# A minibinder interface on an Omnitrophota endonuclease

Target, an endonuclease from unclassified Candidatus Omnitrophota (possibly a single domain): MASWVVYIIEKRGHYYAGMTTDLPHRLRQHQVAVAKYAEAQPSRHAAAQRERQIKGWSRAKKERLWTAGGR

Starting minibinder, 94 residues: SKEKKRLVKRIMKLQDAIEEKPGKEKKYIKKLEKIAKDMEKYLRKRSKPALKVLKSYKKKAKKYLRKKNAEMALHYLTEARAVVESHELYDHLQ

The predicted pose of the binder on its target:
Amino acid sequence: MASWVVYIIEKRGHYYAGMTTDLPHRLRQHQVAVAKYAEAQPSRHAAAQRERQIKGWSRAKKERLWTAGGR
Amino acid sequence: SKEKKRLVKRIMKLQDAIEEKPGKEKKYIKKLEKIAKDMEKYLRKRSKPALKVLKSYKKKAKKYLRKKNAEMALHYLTEARAVVESHELYDHLQ
Repeated sequence: MASWVVYIIEKRGHYYAGMTTDLPHRLRQHQVAVAKYAEAQPSRHAAAQRERQIKGWSRAKKERLWTAGGR
Repeated sequence: SKEKKRLVKRIMKLQDAIEEKPGKEKKYIKKLEKIAKDMEKYLRKRSKPALKVLKSYKKKAKKYLRKKNAEMALHYLTEARAVVESHELYDHLQ
């Protein structure tokens, strides 16, 4: 069974959203120790829709996924 | 770019077909080879390391299509799409 994950990594000051069925391998490939964000998705199609949505967000909106809400 | 978006859309359309209409693997391999030719041309001008990685993912996607393993074929098509979308992330692989 494929396990689709949508993630965000940081590289050289830029955020890259992506999707994969093997997040550990993807992180090693890009020499990244930890993703800034990762979430499971129920299908390839759902993951692709979520990935597209996240890619359209501003930097600040992406950062809300892993930063504490409200103070 | 418009060219990148068109290539991404073509890969995703192929993935949809593989999921929705199994049993046409020879047709899908032929489509993959056409798309891969254009992806390789796109990457040749932009990143030689990414081009090498893309060729490897194309070979694996074809392998799993021949084996009628849609799950693994879809995996390597997603890997190929990522190379086109973010080729700069692959520059360190030389």

The site spans target strands bearing Tyr16 and Met19, loops bearing Trp4 and Gln31, and helices bearing Arg26, Gln29, His30, Arg44, Glu51 and Lys55. Binder helix 1 meets target Arg44, helix 4 runs across Trp4 and Met19, and helix 5 lies against Tyr16 and His30. All structures and effects described here are computed predictions, with no binding measurements behind them. Replacements are always in the binder, and each variant is built on and compared with the best design so far.

## Helix 4 and its neighbours

Q15N/L74F underperforms the starting design in silico by a wide margin. Binder Gln15 originally hydrogen-bonds to target Arg44 and rests against it, while Leu74 only grazes target Trp4 and Arg44. The variant cannot be placed reliably, so whether the shorter amide or the bulkier ring is responsible remains open.

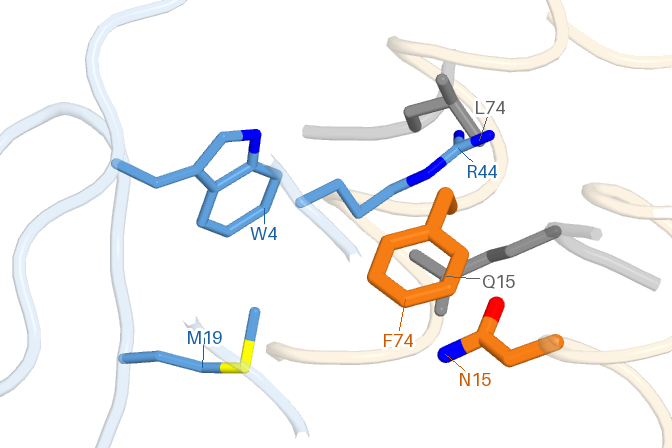
Q15N and L74F near target Trp4, Met19 and Arg44, with old side chains gray, new ones orange and target residues blue. Dashes in these pictures mark polar contacts in a single prediction; only those that persist from model to model count as bonds in the text.

T78E/E79R falls far short in silico. Binder Glu78 keeps threonine's packing against target Trp4 and Met19 but brings negative charge near target Glu51. Arg79 trades a hydrogen bond to target Thr20 and a salt bridge with Arg26 for a like-charge approach to that arginine. Repulsion at either position is a plausible cause.

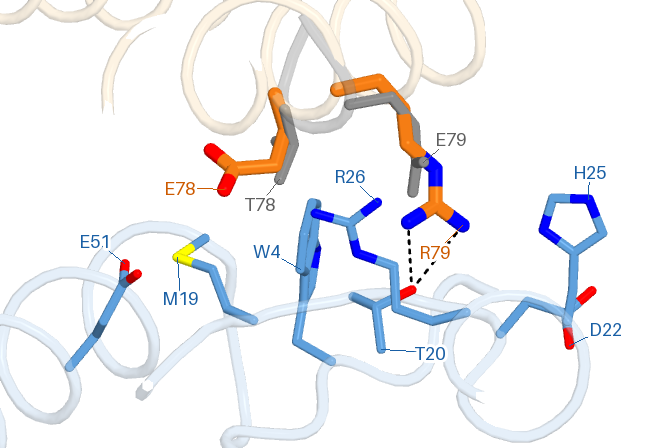
T78E and E79R with target Trp4, Met19, Thr20, Arg26 and Glu51.

With Y57F/R81H, the design underperforms heavily in silico, and its docking is uncertain. Phenylalanine lacks the hydroxyl that binder Tyr57 offers target Gln29. Histidine, short and mostly neutral, is probably a poor substitute for Arg81, which lies against target Met19 and pairs with Glu51.

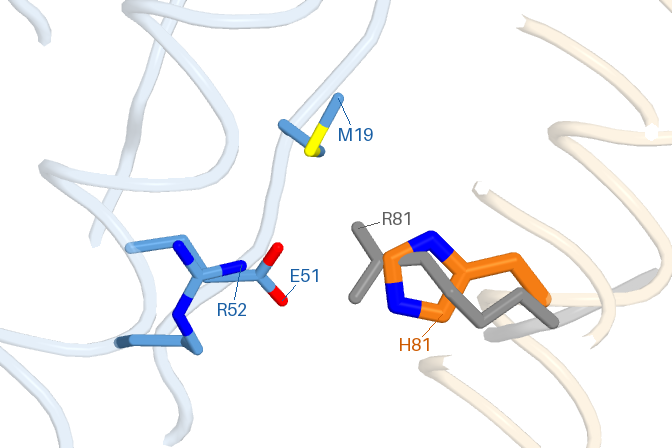
R81H beside target Met19, Glu51 and Arg52.

## The surface around target Tyr16 and His30

S86H/L89F outperforms the starting design in silico. Binder His86 packs against target Tyr16, which serine hardly reaches, and Phe89 keeps leucine's contacts with target Lys11, Tyr16 and His30. Binder Tyr57 gains a hydrogen bond to target His25, while His92 loses one to the Gln29 backbone. The added rings may cover this aromatic patch more fully. Both replacements are carried forward.

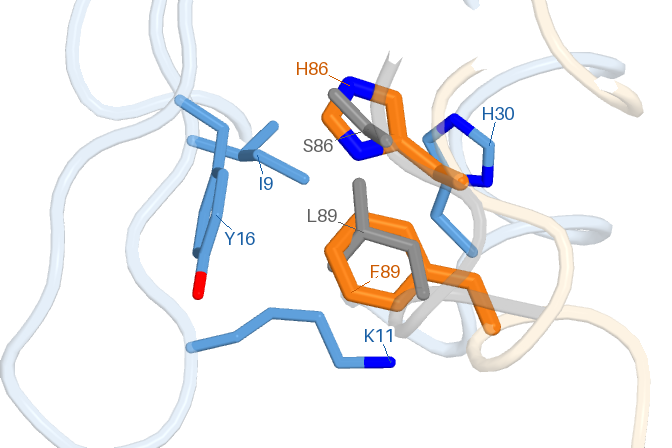
S86H and L89F among target Ile9, Lys11, Tyr16 and His30.

D16E/F89Y underperforms the best design so far severely in silico. It lengthens the binder's acidic partner for target Arg44 and adds a hydroxyl to the ring lying against target Tyr16 and His30. Conservative as both replacements are, no dependable pose emerges to show what goes amiss.

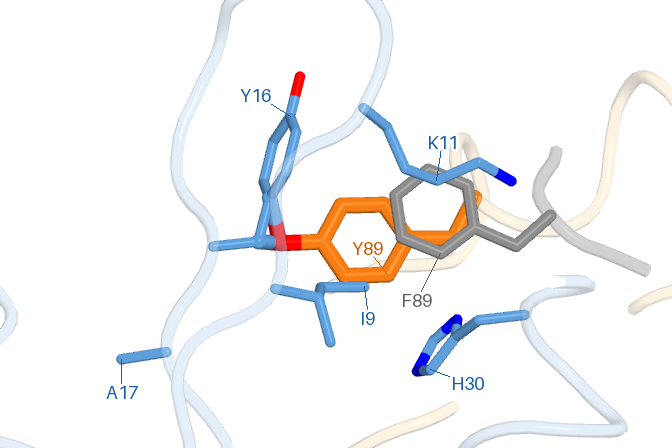
F89Y with target Ile9, Lys11, Tyr16 and His30.

E85W/H86M does much worse in silico and leaves the binder's placement unresolved. Tryptophan removes the salt bridge from binder Glu85 to target Lys55, although it also removes a like charge near target Glu51. Methionine substitutes a flexible chain for the ring against target Tyr16. Losing either the bridge or the ring could matter.

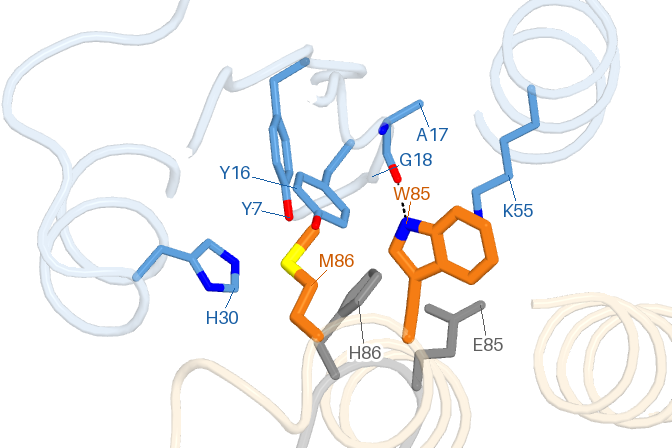
E85W and H86M near target Tyr16, His30 and Lys55.

For F89D/H92W, the in silico result is marked underperformance. Binder Asp89 forms a salt bridge with target Lys11 and hydrogen bonds to His30 and Gln31, but loses contact with Tyr16. Trp92 still touches target Gln31, without histidine's hydrogen bond to it or packing against Gln29. The new polar contacts apparently cannot repay these losses.

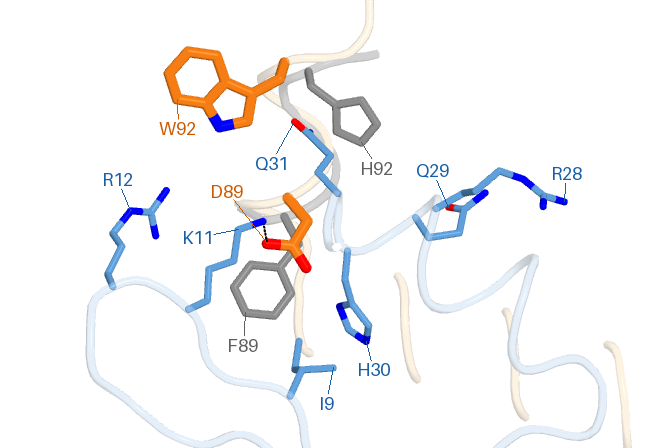
F89D and H92W with target Lys11, Gln29, His30 and Gln31.

H75Q/F89L performs about level with the best design so far in silico and is not retained. Binder Gln75 preserves histidine's hydrogen bond to target Thr21 and adds packing against Thr21 and Trp4, while Leu89 meets the same target residues as phenylalanine. This suggests that His86 contributes to the earlier gain, although Gln75 could be offsetting a cost of leucine.

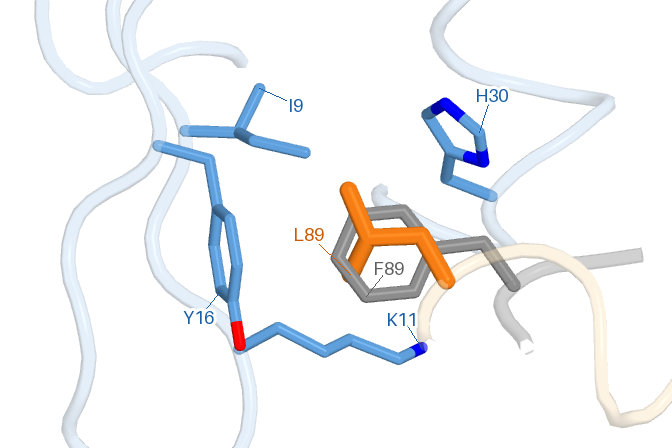
F89L among target Ile9, Lys11, Tyr16 and His30.

## The Arg44 flank and the charged rim

L74V/L93N underperforms substantially in silico. Binder Val74 settles against target Trp4, whereas Asn93 gives up leucine's marginal contact with target Gln29. These small changes explain little, but packing is also lost elsewhere: binder Thr78 leaves target Met19, Tyr90 leaves His30, and His92 no longer rests on Gln29. The seating may have shifted, perhaps because valine suits helices less well.

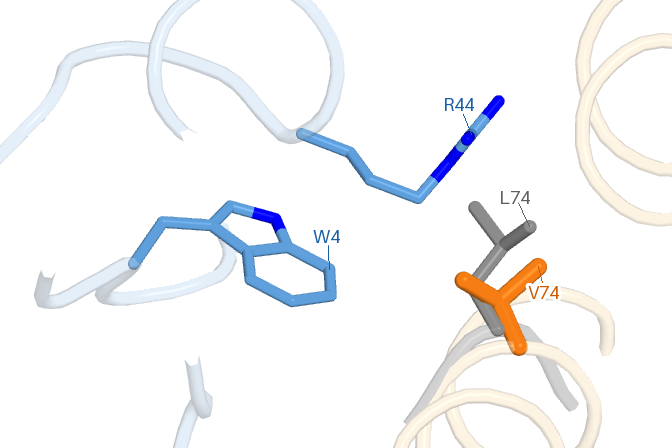
L74V beside target Trp4 and Arg44.

D16S/E71D trails far behind in silico, without a credible docked arrangement. Serine cannot reproduce the salt bridge from binder Asp16 to target Arg44. Aspartate is shorter than Glu71, which lies against target Met1 and Ala2 and hydrogen-bonds to the Ala2 backbone. Lost charge or lost reach could account for the result.

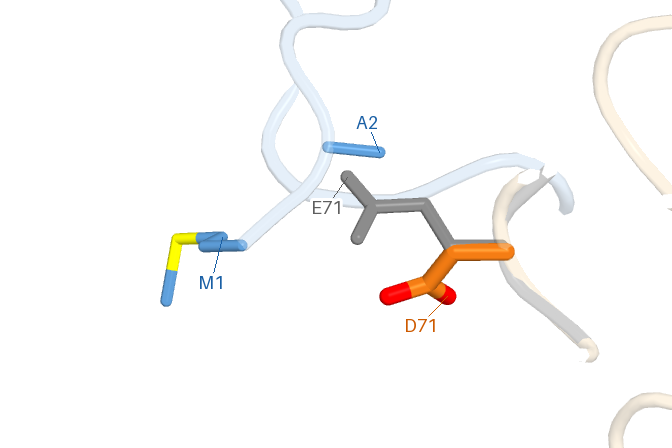
E71D, overlaid on the earlier design's pose, near target Met1 and Ala2.

E19M/R81M underperforms sharply in silico, and its position on the target is uncertain. The methionines can still offer nonpolar surface, but they eliminate the salt bridges from binder Glu19 to target Arg44 and from binder Arg81 to target Glu51. Hydrophobic chains seem ill suited to at least one of these charged partners.

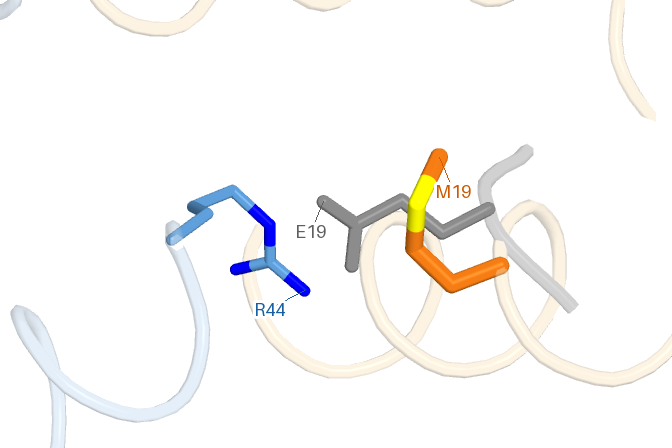
E19M, overlaid on the earlier design's pose, beside target Arg44.

R81K/E85L yields a large deficit in silico. Binder Lys81 keeps the salt bridge with target Glu51 and avoids arginine's closeness to Lys55, but loses packing against Met19. Leu85 only brushes target Glu51 and Lys55, abandoning glutamate's bridge to the latter. Relieving like-charge contacts appears insufficient to offset what is lost.

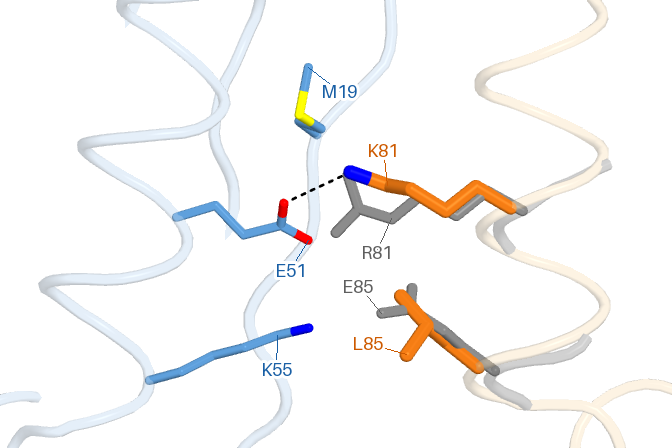
R81K and E85L with target Met19, Glu51 and Lys55.

Q15Y/E79K underperforms greatly in silico, with no trustworthy pose. Tyrosine puts a large ring where binder Gln15 meets target Arg44, and lysine reverses the charge of Glu79, the partner of target Arg26. As with arginine at position 79, repulsion is plausible, though crowding at position 15 may contribute.

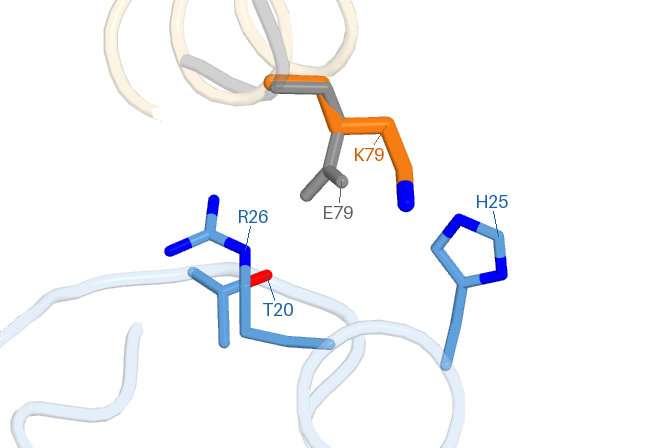
E79K, overlaid on the earlier design's pose, near target Thr20, His25 and Arg26.

Q15A/K41P outperforms the best design so far in silico. Binder Ala15 loses glutamine's hydrogen bond to target Arg44 but still packs against it. Nearby, binder Glu19 now rests against target His45 and hydrogen-bonds to its backbone, and binder His92 regains its bond to the target Gln29 backbone. Position 41, in helix 2, has no persistent target contact as lysine or proline. The smaller alanine may let helix 1 settle closer, but an indirect effect of proline cannot be excluded. Both replacements are carried forward.

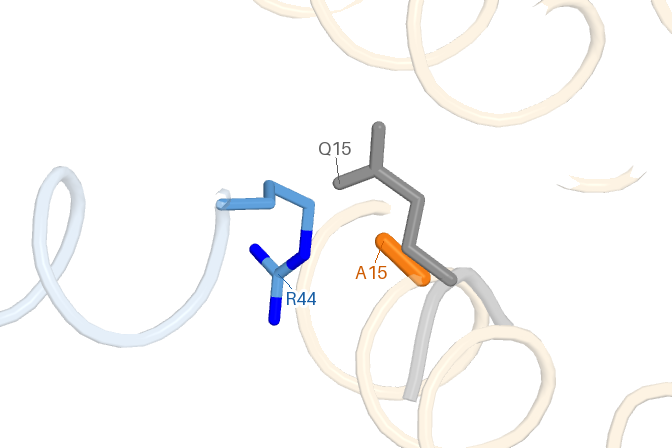
Q15A beside target Arg44.

## The C-terminal loop and target Gln29 and Gln31

R81G/H92T is far weaker as an in silico performer. Binder Gly81 has no side chain to pair with target Glu51 and may loosen helix 4. Thr92 scarcely reaches target Gln31, whereas histidine packs against and hydrogen-bonds to both Gln29 and Gln31. Two separate anchors are thus lost together.

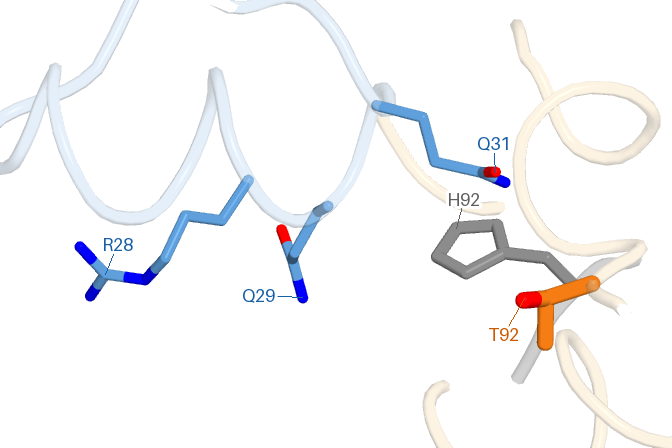
H92T near target Arg28, Gln29 and Gln31.

F89A/H92Q underperforms by a wide margin in silico and cannot be docked with confidence. Alanine removes most of the binder side chain that covers target Lys11, Tyr16 and His30. Glutamine can still form hydrogen bonds, but lacks the ring that His92 sets against target Gln29 and Gln31. Reduced packing is a likely explanation.

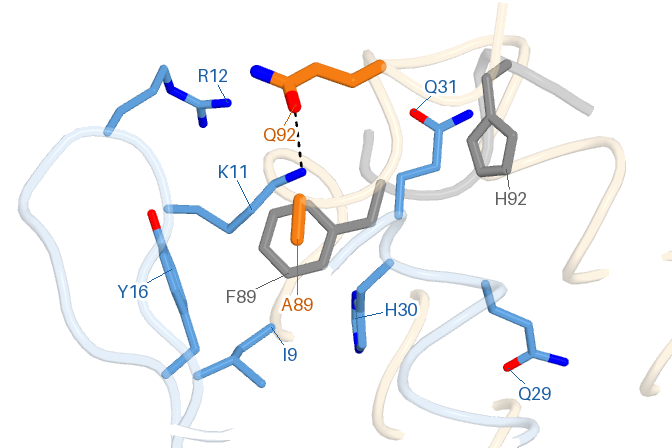
F89A and H92Q with target Lys11, Tyr16, Gln29, His30 and Gln31.

L74N/H92R underperforms strongly in silico. Binder Asn74 touches target Arg44, as leucine does, yet binder Glu19 loses its contacts with target His45. Arg92 keeps only the packing against target Gln31, forfeiting histidine's hydrogen bonds and its contact with Gln29. Both sides of the interface appear to suffer.

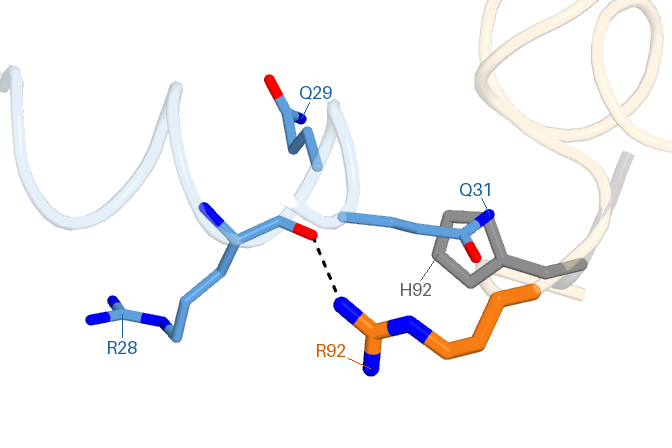
H92R near target Arg28, Gln29 and Gln31.

## The interface as a whole

The best design overall carries Q15A/K41P/S86H/L89F, has a confidently predicted interface, and far outperforms the starting design in silico.

Final sequence: SKEKKRLVKRIMKLADAIEEKPGKEKKYIKKLEKIAKDMEPYLRKRSKPALKVLKSYKKKAKKYLRKKNAEMALHYLTEARAVVEHHEFYDHLQ

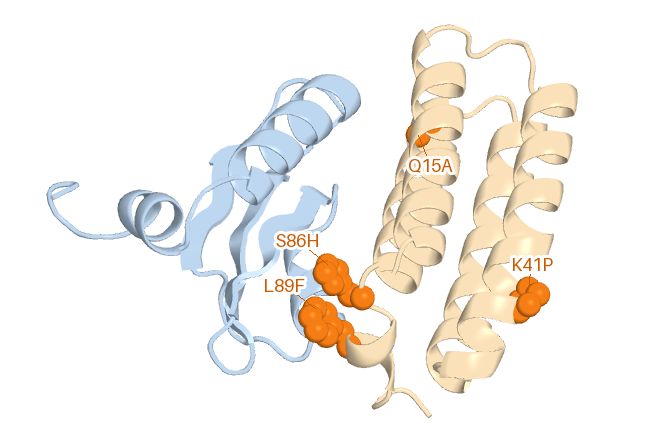
The final complex, with the target pale blue, the binder pale orange and side chains that differ from the start as orange spheres.

Because every variant pairs two replacements, preferences at single positions are inferences. The predictions favor complementary charges: binder Asp16 and Glu19 for target Arg44, Glu79 for Arg26, Arg81 for Glu51, and Glu85 for Lys55. Position 15 appears well served by a small side chain against target Arg44.

Around target Tyr16 and His30, they favor binder His86 and a nonpolar residue at 89, either phenylalanine or leucine. Histidine at 92 supplies both packing and hydrogen bonds to target Gln29 and Gln31. Binder Leu74, Thr78 and Tyr90 add packing, while Tyr57, Glu71 and either histidine or glutamine at 75 provide hydrogen bonds to target Gln29, Ala2 and Thr21, respectively.

The predictions argue against positive charge at 79, negative charge at 78, loss of the salt bridges, small or polar residues at 89, and the tested substitutes for His92.